# Minibinder variants against an actinomycete PIN domain

The target is a PIN domain-containing protein from Actinomycetes. Its binding site centres on a largely hydrophobic helix face, bordered by loops and neighbouring helices.

Target sequence: MILLDSNALLWLVTGGSRLGPMARHALGGPGVPAYFSPVSVVELTIKKMLGKLDLMGPVSDAAGAAGLRELPLNGSQAEGIVSFPSLVRHDPFDRMLLAQARIEGMRLLTSDRVLLSAEPELTIDARA

Starting binder, 64 residues: MTEKEFKKKLKKFLKEIGLEDLVDELEKSPNDIASGAAVLLKAAIKENGTITTKTFKKMIKRIQ

Predicted structure:
Amino acid sequence: MILLDSNALLWLVTGGSRLGPMARHALGGPGVPAYFSPVSVVELTIKKMLGKLDLMGPVSDAAGAAGLRELPLNGSQAEGIVSFPSLVRHDPFDRMLLAQARIEGMRLLTSDRVLLSAEPELTIDARA
Amino acid sequence: MTEKEFKKKLKKFLKEIGLEDLVDELEKSPNDIASGAAVLLKAAIKENGTITTKTFKKMIKRIQ
Repeated sequence: MILLDSNALLWLVTGGSRLGPMARHALGGPGVPAYFSPVSVVELTIKKMLGKLDLMGPVSDAAGAAGLRELPLNGSQAEGIVSFPSLVRHDPFDRMLLAQARIEGMRLLTSDRVLLSAEPELTIDARA
Repeated sequence: MTEKEFKKKLKKFLKEIGLEDLVDELEKSPNDIASGAAVLLKAAIKENGTITTKTFKKMIKRIQ
């Protein structure tokens, strides 16, 4: 089961050309559900409201149209960022997504080199 | 809207729902997108225990 980070989600809903062939294969595999998080919906929606992202319509509608399932965020998942102390200076959204993926037994699809290096067993390279 | 407008509306919303502790957190952060989003997520968890796109959409309409 795969959870997309915010950038991978944006790539998918804008056509997916930036996703690598192995990432596309992993997302297209039979019986492998793919998920998006309200963390990413919040981040991308705020970027839209501030004029920093040009995306037609709600992010969540595009994610659903792409066949993604929603993975709800609870407080215990959000607090799970303490399990990644080497990432304390990293983006808190990416840390929340990583915590969600670990608790739910998923892998996080990301292009972030720091996350890929720090948590290679929990992450999948979105460009590969 | 501008980052100043967003931050002002978010502060007003947090005060209305009694989460003034998060106003201080929002004021201290230099990154308005990350701090605004983090504060909204914390507010949603305190209000509902869980965040979904549906609960977030309700909150964002109240900030508009």

All structures and effects on binding described here come from computation, not experiment. Each round alters the template, meaning the best binder so far.

1. L41I is predicted to improve binding and enters the template. Leucine and isoleucine at this position in binder helix 3 both touch target Val39, Val42, Phe93 and Met96. Isoleucine's branching may suit this hydrophobic patch better, though the shared contacts do not explain the gain.

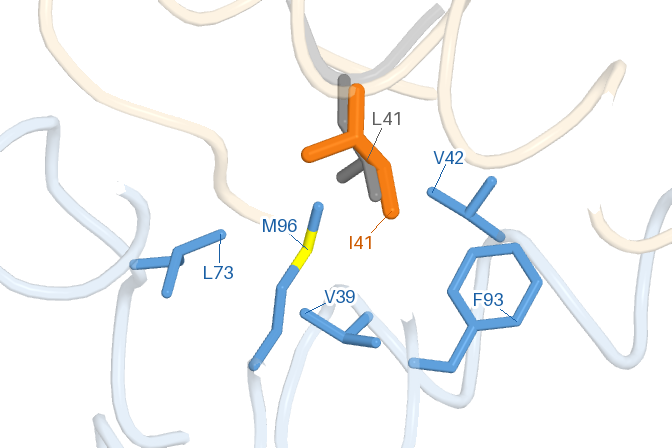
L41I beside target Val39, Val42, Phe93 and Met96, with the old side chain gray, the new one orange and target residues blue. Each close-up shows one of several predicted models, with close polar atoms joined by dashes; the description keeps to bonds found in a majority of the models.

2. With F6V, predicted binding is greatly reduced. Phe6, in binder helix 1, spans target Ile46, Met49 and Leu50, whereas valine reaches only Leu50. The smaller side chain probably leaves too much nonpolar surface uncovered, and Phe6 stays.

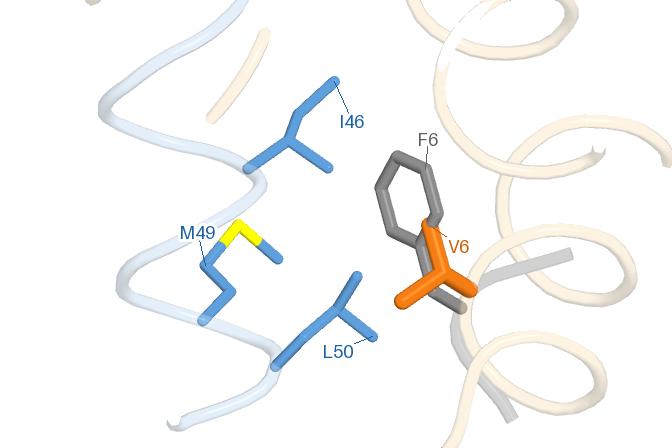
F6V with target Ile46, Met49 and Leu50.

3. T52H ranks far lower and is dropped. Thr52, in the loop before binder helix 4, rests against target Pro72. Histidine keeps that contact and adds target Glu70, so the contacts give no clear reason for the loss.

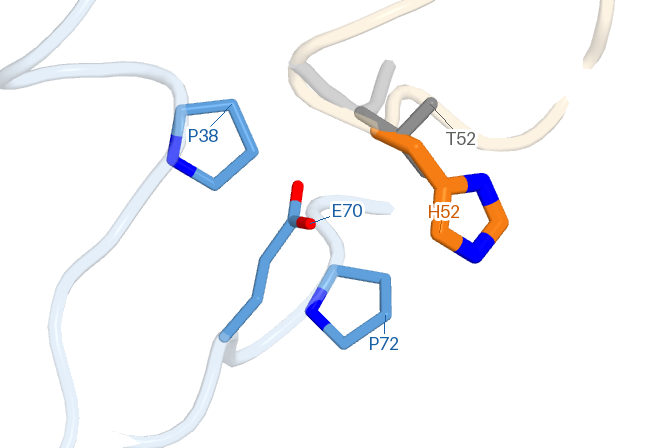
T52H near target Pro38, Glu70 and Pro72.

4. F56N is computed to be strongly unfavorable. In the template, Phe56 of helix 4 lies against target Val41, Val42 and Thr45; with asparagine, the binder cannot be placed reliably. A small polar amide is presumably a poor substitute for the ring on this surface, and Phe56 remains.

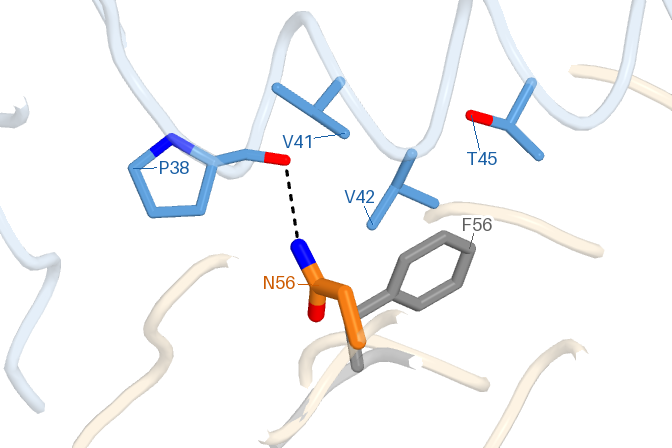
F56N with target Val41, Val42 and Thr45.

5. A37G increases predicted affinity greatly and is carried forward. Ala37, in binder helix 3, touches target Phe93, while glycine only grazes target Val42, Ile46 and Phe93. Removing the methyl group may let the helix settle more comfortably where space is tight.

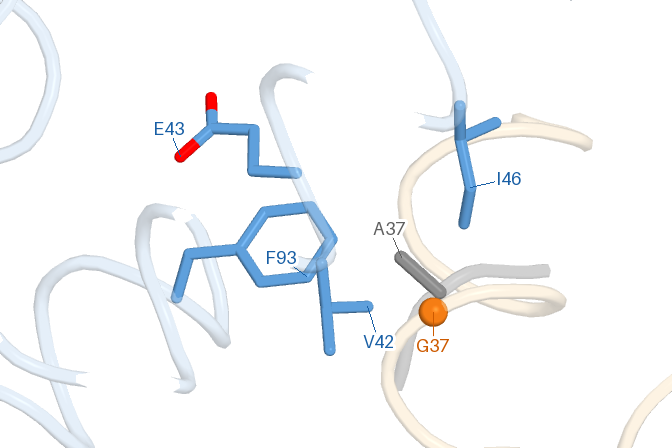
A37G among target Val42, Glu43, Ile46 and Phe93.

6. K57Y leaves predicted binding essentially unchanged, so the template keeps Lys57. This helix 4 lysine hydrogen-bonds to target Ser60. Tyrosine does too, while also bonding to the backbone of target Val59 and Ser60 and touching target Val41 and Pro58. The extra contacts bring no evident benefit.

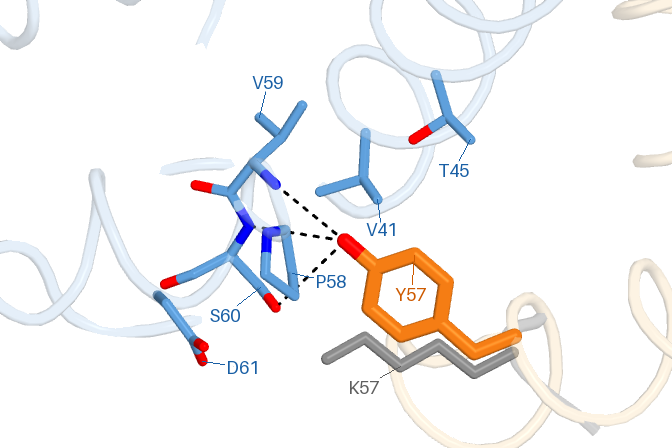
K57Y beside target Val41, Pro58, Val59 and Ser60.

7. G37I + F56Y is predicted to impair binding severely, and neither change is kept. No dependable model of the complex emerges. Isoleucine adds bulk where glycine is favored over alanine, and tyrosine adds a hydroxyl to the ring facing target Val41, Val42 and Thr45. Either could crowd the interface.

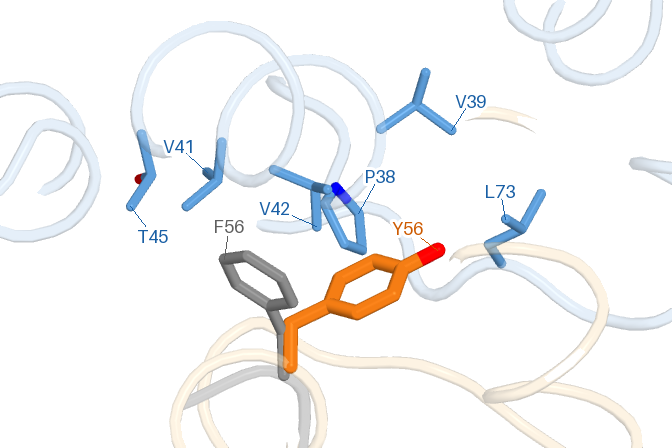
F56Y, one of the paired changes, with target Pro38, Val41, Val42 and Thr45.

8. Predicted affinity decreases sharply with I41Q. Glutamine still meets target Val39 and Val42 but loses the isoleucine's contacts with target Phe93 and Met96. Its polar end is probably ill suited to these oily surroundings, and the template retains Ile41.

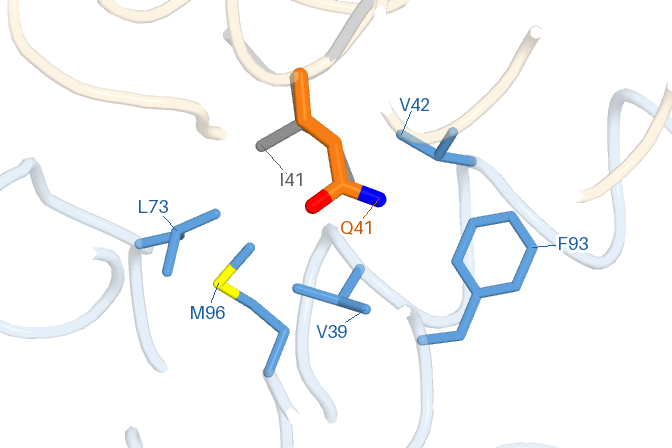
I41Q among target Val39, Val42, Phe93 and Met96.

9. F56L ranks lower than the template and is set aside. Leucine keeps target Val42 and picks up Pro38, but gives up target Val41 and Thr45. Hydrophobicity alone seems insufficient here; the ring's size and flat shape may matter too.

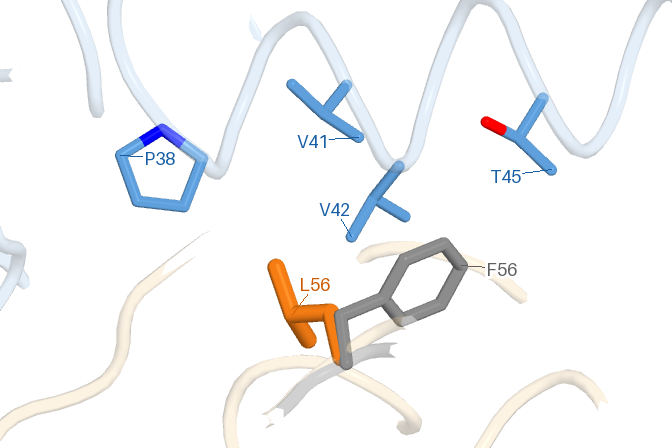
F56L near target Pro38, Val41, Val42 and Thr45.

10. A34K + I51L is computed to be favorable, and both changes join the template. In binder helix 3, Lys34 keeps alanine's contact with target Pro92 and adds Asp91, whose opposite charge may help. In the binder loop, Leu51 preserves the contacts with target Pro38 and Leu73, including a backbone hydrogen bond to the latter, and also reaches target Val39 and Val42. Either change, or both, could account for the gain.

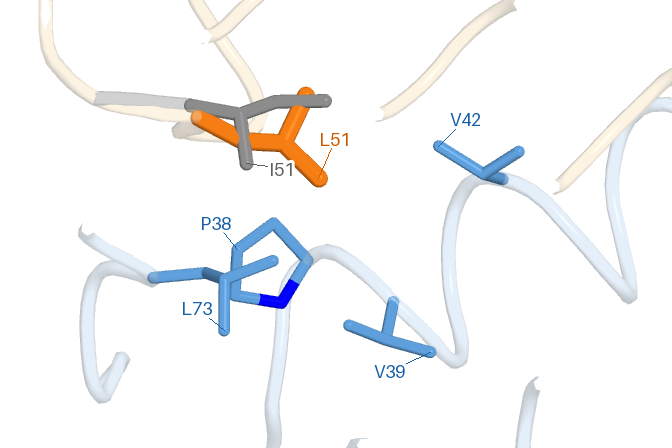
I51L, one of the paired changes, with target Pro38, Val39, Val42 and Leu73.

11. With E3Y + T52R, predicted binding is much reduced, and the template stands. The variant's position on the target is uncertain. Tyrosine removes the charge behind the salt bridge from binder Glu3 to target Lys52, while arginine puts a long, charged side chain where threonine meets target Pro72. Their effects cannot be separated.

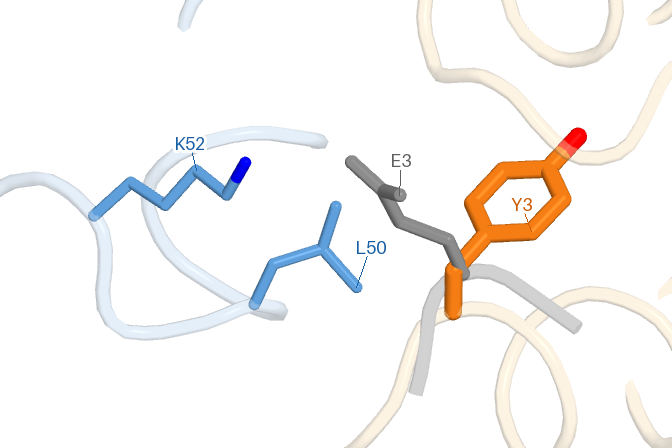
The E3Y change beside target Leu50 and Lys52.

12. I33K + K34V is predicted to impair binding and is not adopted. Ile33, in binder helix 3, touches target Ile46, Lys47, Leu50 and Phe93; lysine retains only Lys47 and Leu50. Binder Val34 keeps target Pro92 but trades Asp91 for Phe93. Lost hydrophobic contact at position 33 and poorer charge pairing at either position are plausible causes.

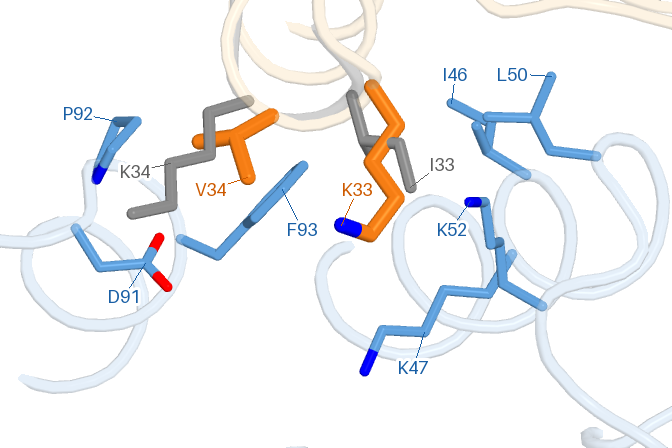
I33K + K34V with target Ile46, Lys47, Leu50, Asp91, Pro92 and Phe93.

13. I33V + I41Y ranks far lower and is discarded. Binder Val33 loses target Leu50 and Phe93 while gaining Lys52. Binder Tyr41 reaches target Leu73 and hydrogen-bonds to the backbone of target Pro92, but leaves Val39 and Val42. Both changes give up hydrophobic contacts, so either may contribute.

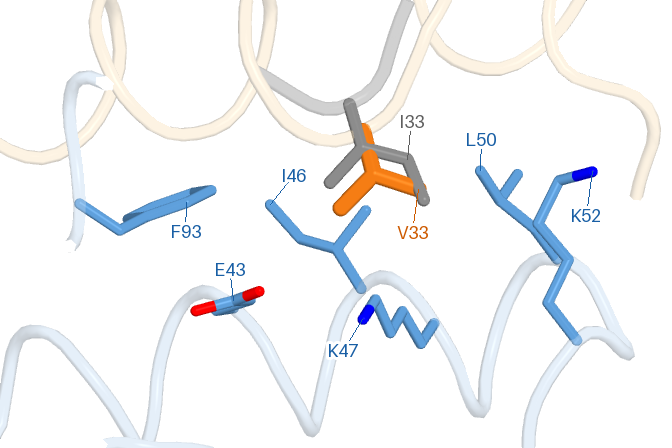
The I33V change near target Ile46, Lys47, Leu50, Lys52 and Phe93.

14. T2Y + I41W brings a large decrease in predicted affinity and is not kept. Binder position 2 only brushes target Leu50 before and after. Binder Trp41 gains target Leu73 and Pro92 but loses Val42, and the backbone hydrogen bond from binder Met1 to target Met49 disappears. The bulky indole may displace the binder, although this round does not isolate it.

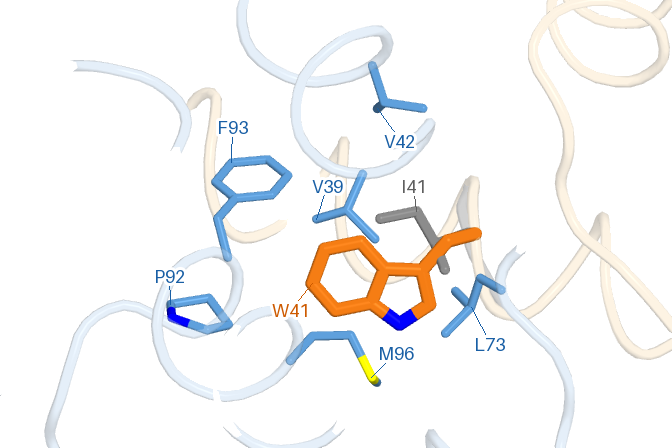
The I41W change among target Val39, Val42, Leu73, Pro92, Phe93 and Met96.

15. M1W is computed to be unfavorable, so the binder keeps Met1. Tryptophan still touches target Met49 but lacks methionine's backbone hydrogen bond to it. Binder Phe6 and Gln64 also lose contact with that residue, suggesting that the large ring disturbs the local fit.

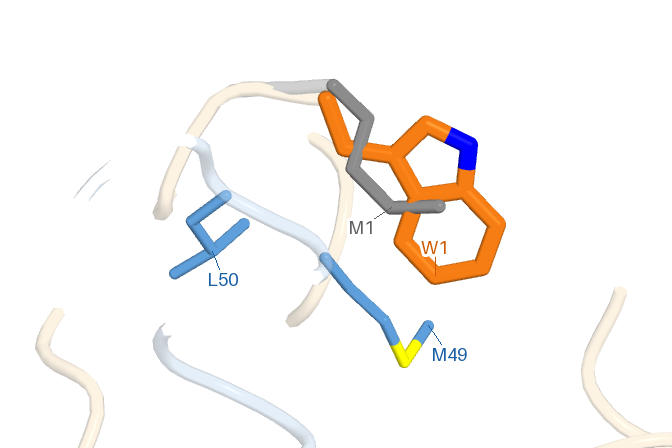
M1W beside target Met49 and Leu50.

16. Predicted binding is reduced by F56D, which is not carried forward. Aspartate touches target Val41 and Val42 but loses Thr45, and binder Ile60 shifts from target Met49 to Thr45. Losing the ring is again the likely cost. The contacts do not explain why charged aspartate is penalized less than asparagine in round 4, though the templates differ.

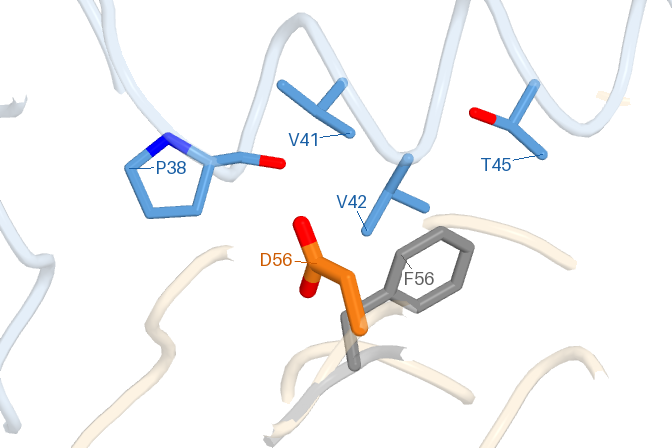
F56D with target Pro38, Val41, Val42 and Thr45.

The best design overall is the template from round 10. It carries A34K + A37G + L41I + I51L, ranks far higher than the start and has a confidently predicted interface.

Final sequence: MTEKEFKKKLKKFLKEIGLEDLVDELEKSPNDIKSGGAVLIKAAIKENGTLTTKTFKKMIKRIQ

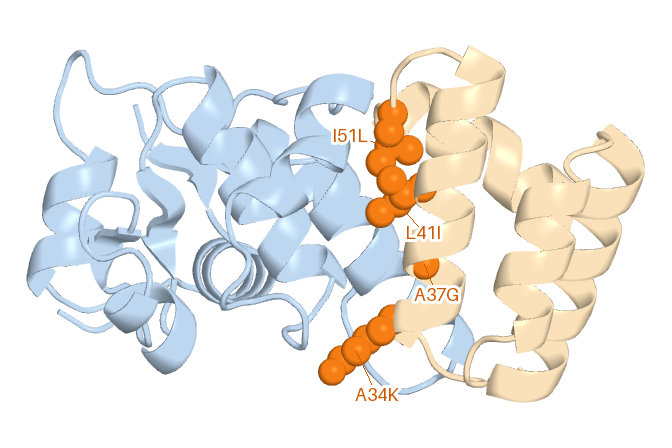
The final complex, with the target pale blue, the binder pale orange and side chains that differ from the start as orange spheres.

The predictions favor a binder that covers this target's hydrophobic face with closely fitting side chains. Binder position 41 does best with isoleucine against target Val39, Val42, Phe93 and Met96. Phenylalanine is preferred at position 56, over target Val41, Val42 and Thr45, and at position 6, over target Ile46 and Met49. Position 37 favors glycine, apparently for lack of room. At the edges, binder Met1 and Thr52 outrank their replacements, while position 57 accepts lysine or tyrosine. Support for binder Glu3, Ile33, Lys34 and Leu51 comes only from paired changes, but points to complementary charges at 3 and 34 and aliphatic side chains at 33 and 51.

The predictions argue against shrinking either phenylalanine, putting polar groups at binder positions 41 or 56, and, less certainly, adding large side chains at 37 or 41. The backbone hydrogen bonds to target Met49 and Leu73 appear worth preserving, and additional contacts alone are no sign of better predicted binding.